# Editing a nanobody against a DUF4829 domain-containing protein

The target is a DUF4829 domain-containing protein from Hymenobacteraceae.

Target sequence: MQRFRGLQVAKWGGAVATVGGMLVAACNPFAPALDDVPTDPNKLLGNPVTVRGFFERFRASYQLRDSTLYGQLLDRRFTFTFRDFANNVDRSWNRDVEVNTTYRLFQAARTANLQWTQYLPTSDSAFSDTLAYVERSFSLTIEQRDNQTFAGAGSARLVLVRKNRNDPWRMRSWYDRSEF

Starting nanobody, numbered sequentially along its chain: AVQLQASGGGFVQPGGSLRLSCAASGFTGSLNAMGWFRQAPGKEREFVSAIYLPIGSTYYADSVKGRFTISRDNSKNTVYLQMNSLRAEDTATYYCAASIFRSFLGRGANAFHYWGQGTQVTVSS

The predicted pose of the binder on its target:
Amino acid sequence: MQRFRGLQVAKWGGAVATVGGMLVAACNPFAPALDDVPTDPNKLLGNPVTVRGFFERFRASYQLRDSTLYGQLLDRRFTFTFRDFANNVDRSWNRDVEVNTTYRLFQAARTANLQWTQYLPTSDSAFSDTLAYVERSFSLTIEQRDNQTFAGAGSARLVLVRKNRNDPWRMRSWYDRSEF
Amino acid sequence: AVQLQASGGGFVQPGGSLRLSCAASGFTGSLNAMGWFRQAPGKEREFVSAIYLPIGSTYYADSVKGRFTISRDNSKNTVYLQMNSLRAEDTATYYCAASIFRSFLGRGANAFHYWGQGTQVTVSS
Repeated sequence: MQRFRGLQVAKWGGAVATVGGMLVAACNPFAPALDDVPTDPNKLLGNPVTVRGFFERFRASYQLRDSTLYGQLLDRRFTFTFRDFANNVDRSWNRDVEVNTTYRLFQAARTANLQWTQYLPTSDSAFSDTLAYVERSFSLTIEQRDNQTFAGAGSARLVLVRKNRNDPWRMRSWYDRSEF
Repeated sequence: AVQLQASGGGFVQPGGSLRLSCAASGFTGSLNAMGWFRQAPGKEREFVSAIYLPIGSTYYADSVKGRFTISRDNSKNTVYLQMNSLRAEDTATYYCAASIFRSFLGRGANAFHYWGQGTQVTVSS
């Protein structure tokens, strides 16, 4: 009985689907006998070496409700900051609170549908190989396990950091501008 | 669903005190905040006070700072509003509210997802 080399039935579901659904219908120059290509998590979830890939992975962590995946996007010195409009001051919490709060949200949710929509104008003066200021608009719909559904929209102002240009981006801070 | 039961309202003279309670029941594991709003006749519903459940920090509208104190029962999903030095302008229906999202203070009532029935507080001489 011969075993096909490299024959992990390639989980083309994710990767093939991303080829551009245009190619999905037709695009396969079949290389016979090479059906087993290891699925690259960076292609399925987003490659955080790019800013675009960082946001794709952020969305994937919500869609999967995977707080470990979410936590891997956070720098060790991460802060979440929001404006307390009743008292007109900023308030913040650290990485441990952020991960735990997100874990609790994911455990209560049956679905969490996050969509990043636009890149918003921002003071971009500090964009470099190791630092990026990015603001994006989003929508979020959460269906809780008790059948309640909540939807909202807003924007997130993020500071992304990394040690070197080839390292994954990590979120150093999140200033919340959501309408929730 | 989460149900919020508010109680403790009443009639009191200026300078008096009341303590409101709000008990949350049902699917409470996703709550990130509980707090109080009030609405006087002919006025918009306004923020009074809230507590962020994950870190226990407390927040107050300027109009009640130093007079009102929000607290919670560490064992359960109950929050309290101790209202001291009550004034006529504190007369309102007080609503308990809860939110599942992290960022909701200062965004008004739209940031809160669960609401209790109101309890009346009347301050009059």

All structures and binding outcomes below come from computation, and none has been measured.

## CDR3 and the target's aromatic strands

Variant 1 applies A111->F/H113->N to CDR3 of the starting nanobody. A111 only grazes target F180, while H113 rests on target F150. Computed binding is essentially unchanged, and the starting design remains the current lead. F111 finds no lasting partner and N113 still lies against F150, in a shifted pose that brings binder I55 onto target R91. The added ring apparently goes unused.

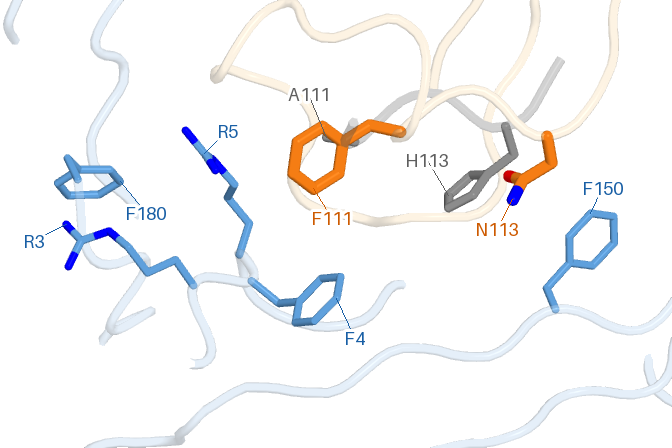
A111->F/H113->N with target F150 and F180, showing old side chains in gray, new ones in orange and target residues in blue. Dashes in these pictures mark polar contacts in a single prediction; the description keeps to bonds found in a majority of the models.

Variant 2 is R102->H. The arginine lies against target F80, W93 and W174, forms a salt bridge with target E98 and hydrogen-bonds to target T102. Computed binding goes down, and no reliable pose emerges. Histidine is shorter and mostly neutral, so it probably cannot reach past the rings to pair with the glutamate.

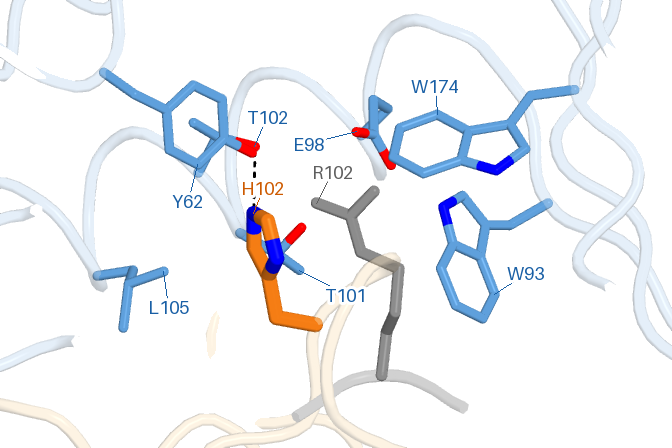
R102->H with target Y62, W93, E98, T102 and W174.

Variant 3 combines R102->H/H113->D, changing both the partner of target E98 and a contact with target F150. Again computed binding falls below that of the current lead, and the nanobody cannot be placed with confidence. Losing the arginine may be explanation enough, which leaves the aspartate's own effect unknown.

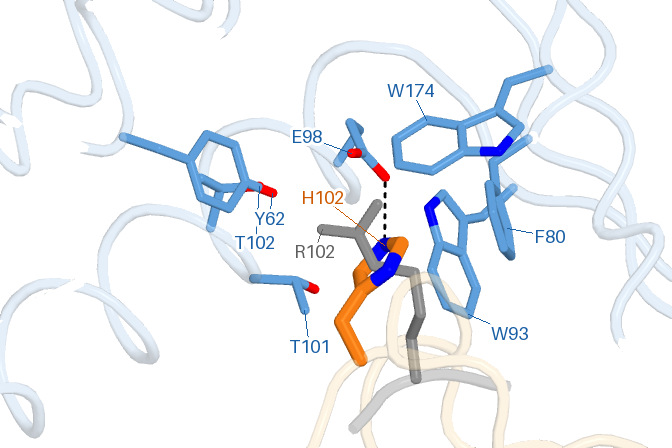
The R102->H edit of variant 3 with target F80, W93, E98 and W174.

Variant 4 makes S103->Y/R107->K. S103 hydrogen-bonds to target D176, while R107 leans on target F85 and bonds to the backbone of target S178. The result is a drop in computed binding. Y103 spreads over target F80, D176, S178 and F180, and K107 keeps the backbone bond while trading F85 for a salt bridge with D176. These contacts look reasonable and do not explain the drop, though tyrosine may be too bulky here.

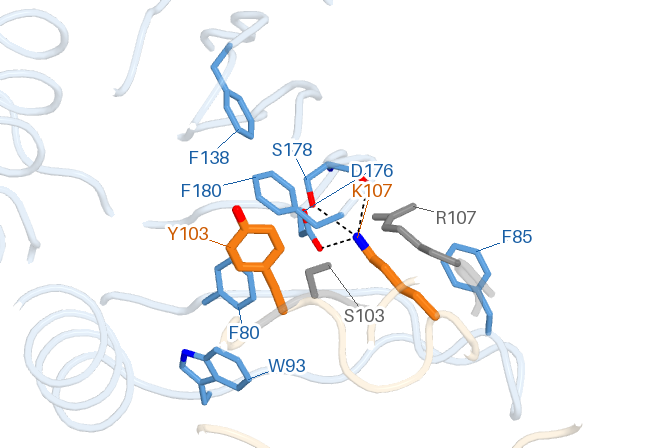
S103->Y/R107->K with target F80, F85, D176, S178 and F180.

## CDR2 beside target F82 and W93

Variant 5 is Y52->N/A111->K. Y52, in CDR2, sits against target F82 and W93, and A111, in CDR3, has only its faint contact with target F180. Computed binding goes up, and this becomes the current lead. N52 hardly reaches the two rings, and K111 has no stable partner. The pose moves, however, bringing binder S57 onto target R91 and binder S103 onto target F82. A smaller residue at 52 may let the loops settle differently, but neither edit is tested alone.

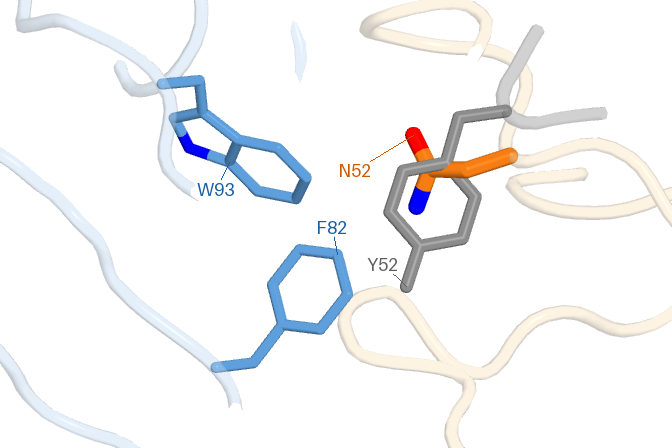
Y52->N with target F82 and W93.

## The patch around target Q144 and D146

Variant 6 tests Y114->M at the end of CDR3, where the tyrosine contacts target F150 and hydrogen-bonds to target Q144. This lowers computed binding. M114 still touches F150 but makes no bond to Q144, suggesting that hydrophobic contact alone cannot replace a ring carrying a hydroxyl.

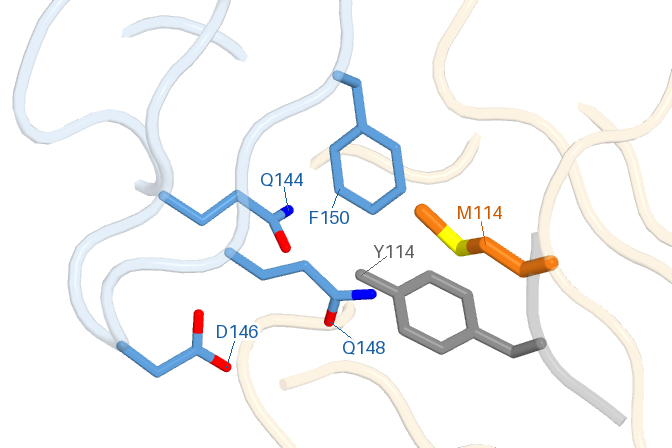
Y114->M with target Q144, D146, Q148 and F150.

Variant 7 changes CDR1 with F27->E/G29->F. F27 lies along target R145 and D146, and the backbone of G29 bonds to target R104. Computed binding goes down. F29 keeps that bond and adds packing against target Y103, R104 and Q107, but E27 puts a negative charge near D146. Although contacts appear elsewhere, binder Y114 loses its bond to target Q144. Charge repulsion is a plausible cause, though the two edits cannot be separated.

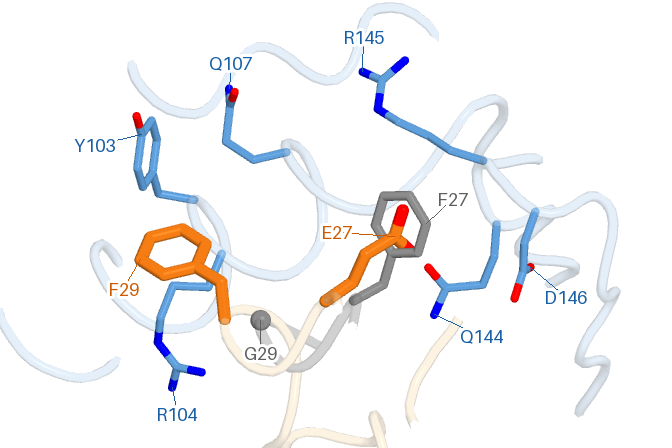
F27->E/G29->F with target Y103, R104, Q107, R145 and D146.

## The middle of CDR3 and the target's F82 to N87 stretch

Variant 8 is S103->G/R107->L. In the current lead, S103 touches target F80, F82 and D176, hydrogen-bonding to the last, and R107 touches target A86. Computed binding rises, and both edits are carried forward. G103 only brushes the target and L107 makes no persistent contact, but binder F104 now settles against target F82, D84 and A86. Binder N32 loses a bond to target R104. Glycine may give the loop the room or flexibility to lay the neighboring ring down.

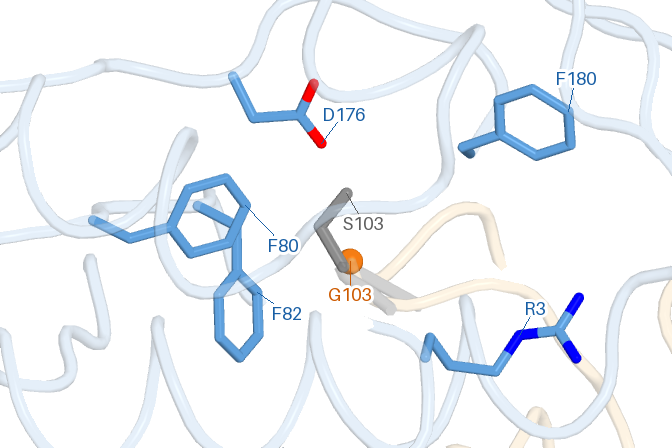
S103->G with target F80, F82, D176 and F180.

Variant 9 reverses one of those edits with G103->S, replacing a glycine that just skims target F82, D176 and F180. Computed binding goes back down. The serine regains target F80 and F82 and its bond to D176, and binder L105 reaches target F85, but binder F104 comes away from target F82, D84 and F85. This isolates a benefit of glycine, and suggests that seating F104 is worth more than the serine's hydrogen bond.

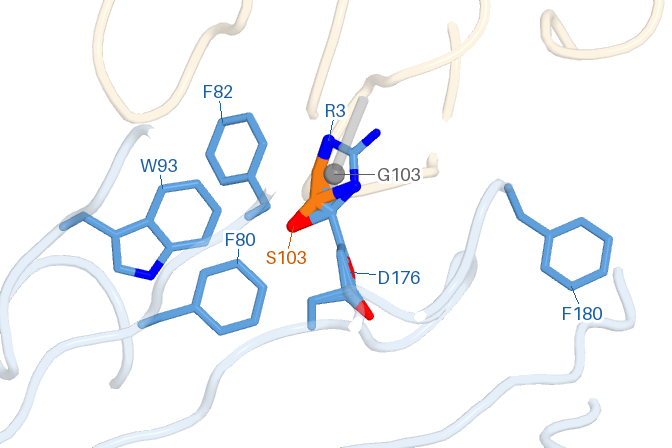
G103->S with target F80, F82, D176 and F180.

Variant 10 pairs edits in CDR1 and CDR2, N32->L/Y59->F. N32 has a marginal contact with target T101, and Y59 rests on target D84. Together they reduce computed binding. L32 packs against T101 and F59 stays on D84, but the pose shifts, separating binder S57 from target R91 and binder R102 from target F180. The cost may lie in that movement, which cannot be assigned to either edit.

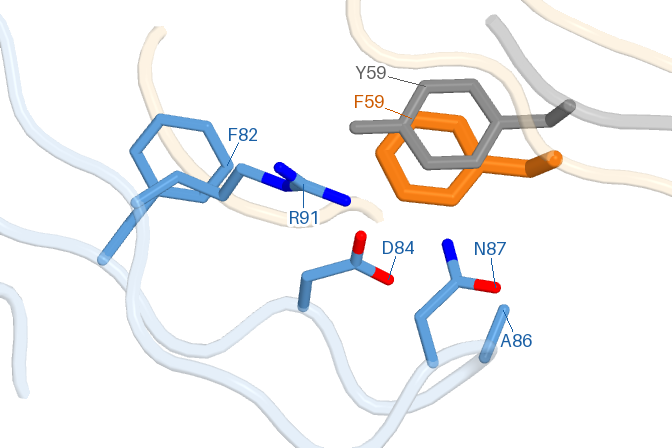
Y59->F with target D84, A86, N87 and R91.

## CDR3 around target F150

Variant 11 introduces G103->L/H113->L. The glycine lies lightly against target F82, D176 and F180, and the histidine sits on target F150. Computed binding goes down sharply. L103 gains almost no contact for its size, and L113 meets target Q148 in place of F150. Despite some gains elsewhere, binder F104 loses target F82 and D84. As with serine, a side chain at 103 seems to unseat that ring, and the change at 113 may add to the damage.

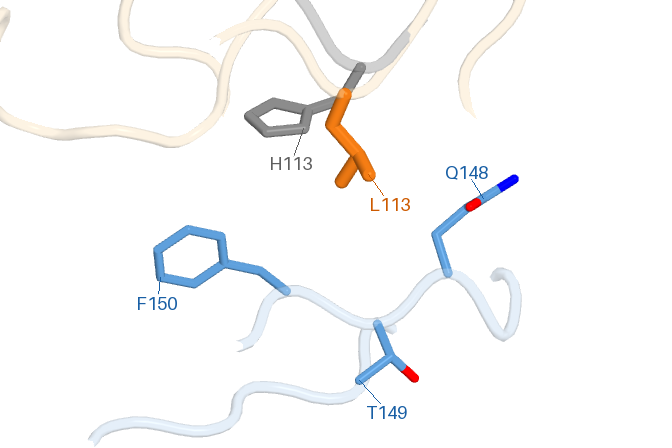
H113->L with target Q148, T149 and F150.

Variant 12 is I100->D/G103->I, changing an isoleucine that contacts target F150 and the same lightly touching glycine. The fall in computed binding is large, and there is no trustworthy pose to inspect. Aspartate would be costly to bury against a phenylalanine, and a branched side chain at 103 could restrict the loop. Either or both may be responsible.

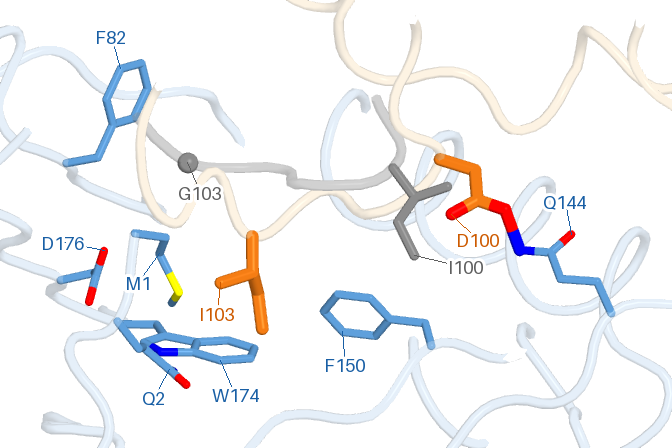
I100->D/G103->I with target F82, Q144, F150 and D176.

Variant 13 makes the single edit H113->Y, exchanging the ring that rests on target F150 for a larger one. Computed binding declines. Y113 still meets F150, while binder R102 loses contact with target F180. The local packing offers no clear explanation, although the extra bulk might disturb the rest of CDR3.

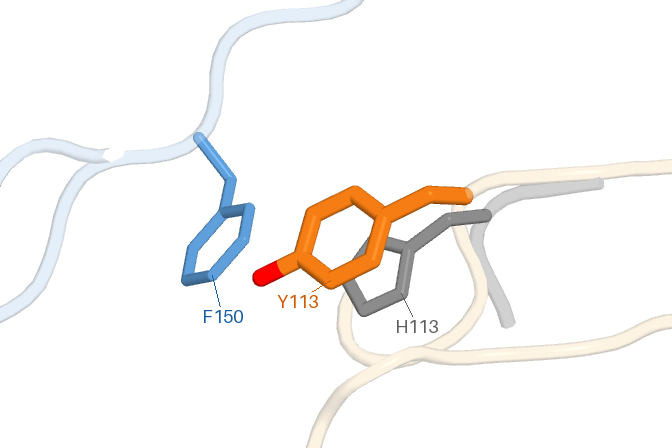
H113->Y with target F150.

## CDR2 along target R91 to W93

Variant 14 carries I55->L/I100->Y. I55 nestles against target F82, R91 and W93, and I100 against target F150. Computed binding drops steeply, with no dependable pose. Both edits reshape a hydrophobic contact, and the tyrosine may need more room than the surface near F150 allows.

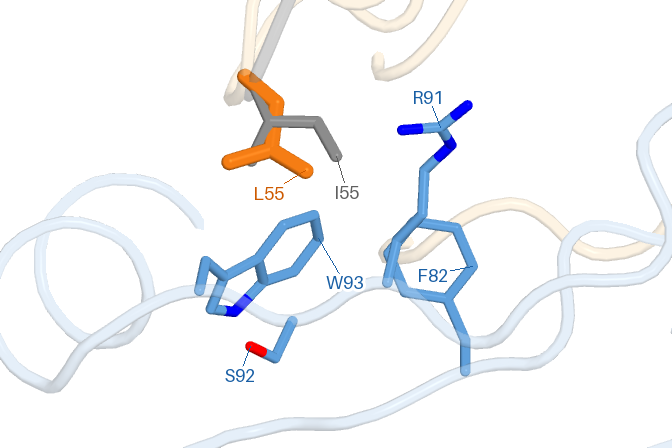
The I55->L edit of variant 14 with target F82, R91, S92 and W93.

Variant 15 takes I55->L alone, at the same contact with target F82, R91 and W93. Computed binding goes down, though less than with the pair. Leucine touches the same residues, so the contacts do not explain the loss, but its different branching may fit less snugly. The comparison suggests that I100->Y accounts for the additional loss in variant 14.

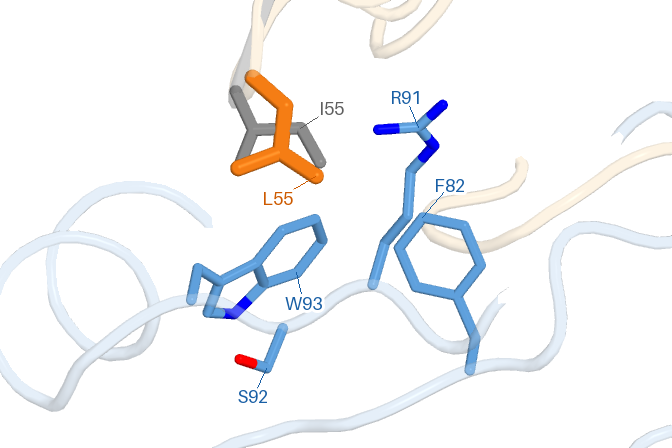
I55->L alone with target F82, R91, S92 and W93.

## CDR3 from position 104 to 114

Variant 16 is Y114->D. In the current lead, the tyrosine lies on target F150 and hydrogen-bonds to target Q144 and D146. The edit sends computed binding down. D114 merely grazes target Q148, and binder R102 again loses target F180. Aspartate is probably too short to do either of the tyrosine's jobs, consistent with methionine falling short when it did only one.

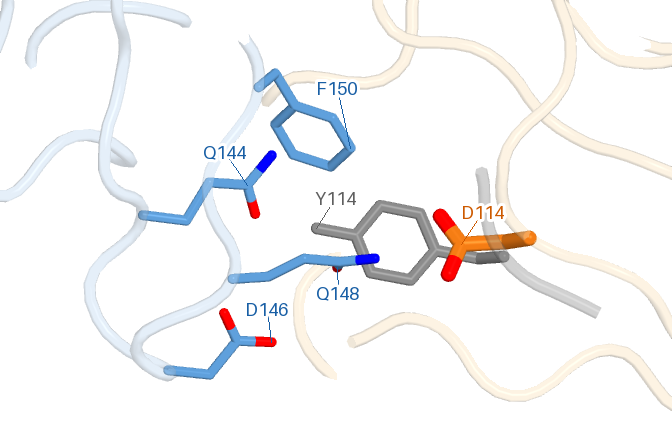
Y114->D with target Q144, D146, Q148 and F150.

Variant 17 makes I55->M/F104->S. I55 contacts target F82, R91 and W93, while F104 covers the target stretch from F82 through A86. Computed binding goes down by a wide margin. M55 keeps F82 and W93 but exchanges R91 for target S92, and S104 offers only a hydrogen bond to the backbone of target R83. Losing the ring's broad contact is the likeliest cause, although the methionine may contribute.

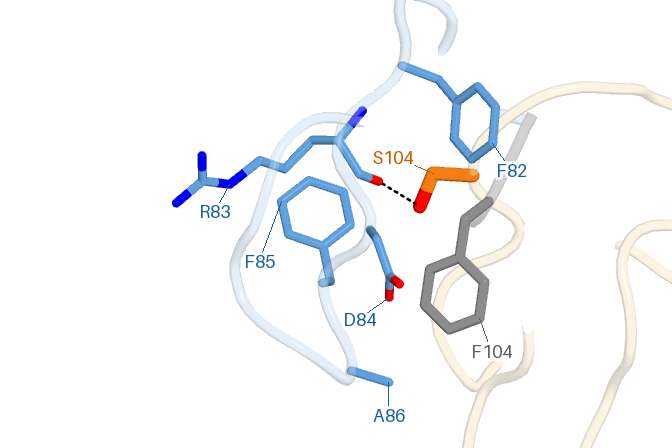
F104->S with target F82, R83, D84, F85 and A86.

Variant 18 is L107->R, returning the starting residue to a position where leucine has no consistent target contact. Computed binding goes up, making this the current lead. R107 has no stable partner either. Elsewhere, binder S30 gains target L105, binder K111 gains target F180, and the backbone of binder T58 bonds to target N87, while binder Y59 leaves target D84 and binder R102 leaves F180. No direct contact explains the gain, which may reflect loop shape or arginine's greater ease in water.

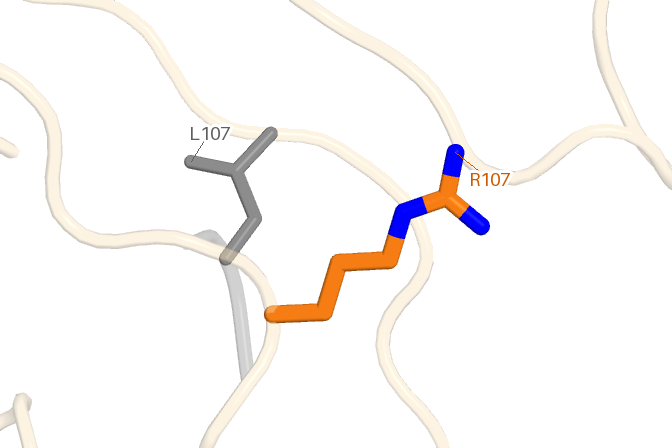
L107->R, with no target residue near enough to be drawn.

## The whole interface

Variant 18 is the best design overall, with computed binding far above the start and a confidently predicted interface. Its net edits are Y52->N/S103->G/A111->K.

Final sequence: AVQLQASGGGFVQPGGSLRLSCAASGFTGSLNAMGWFRQAPGKEREFVSAINLPIGSTYYADSVKGRFTISRDNSKNTVYLQMNSLRAEDTATYYCAASIFRGFLGRGANKFHYWGQGTQVTVSS

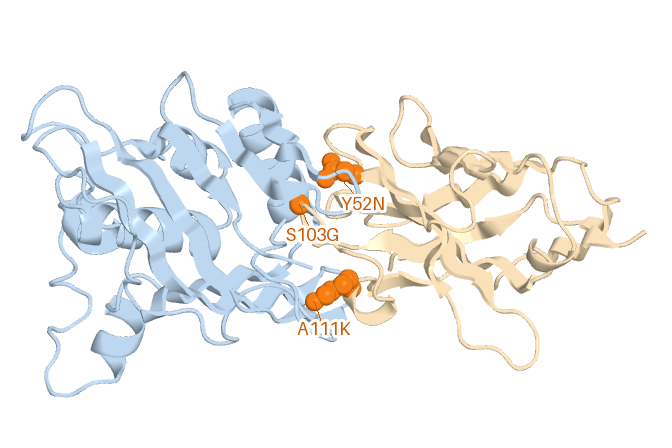
The final complex, with the target in pale blue, the binder in pale orange and side chains that differ from the start as orange spheres.

The predictions favor a binder anchored through CDR3. Position 102 wants arginine, long enough to lie against target F80, W93 and W174 while pairing with target E98. Glycine is preferred at 103, apparently because it lets a phenylalanine at 104 cover target F82 and D84 through A86. Around target F150, the favored set is isoleucine at 100, histidine at 113 and tyrosine at 114, which also bonds to target Q144. Asparagine at 113 appears tolerated in one paired variant. Arginine is preferred over leucine at 107, even without a direct contact.

In CDR2, the predictions favor isoleucine at 55 against target F82, R91 and W93. Asparagine at 52 is supported only together with lysine at 111. In CDR1, the best design keeps F27 beside target R145 and D146, and the backbones of G29 and L31 bonded to target R104.

The changes to avoid, by these predictions, are shortening R102, adding a side chain at 103 and removing the tyrosine at 114. Paired edits also argue, less directly, against acidic residues at 27 or 100, extra bulk at 100 and a small polar residue at 104. Even conservative swaps at 55 and 113 lower computed binding, and extra contacts at an edited position are a poor guide unless the neighboring residues stay seated.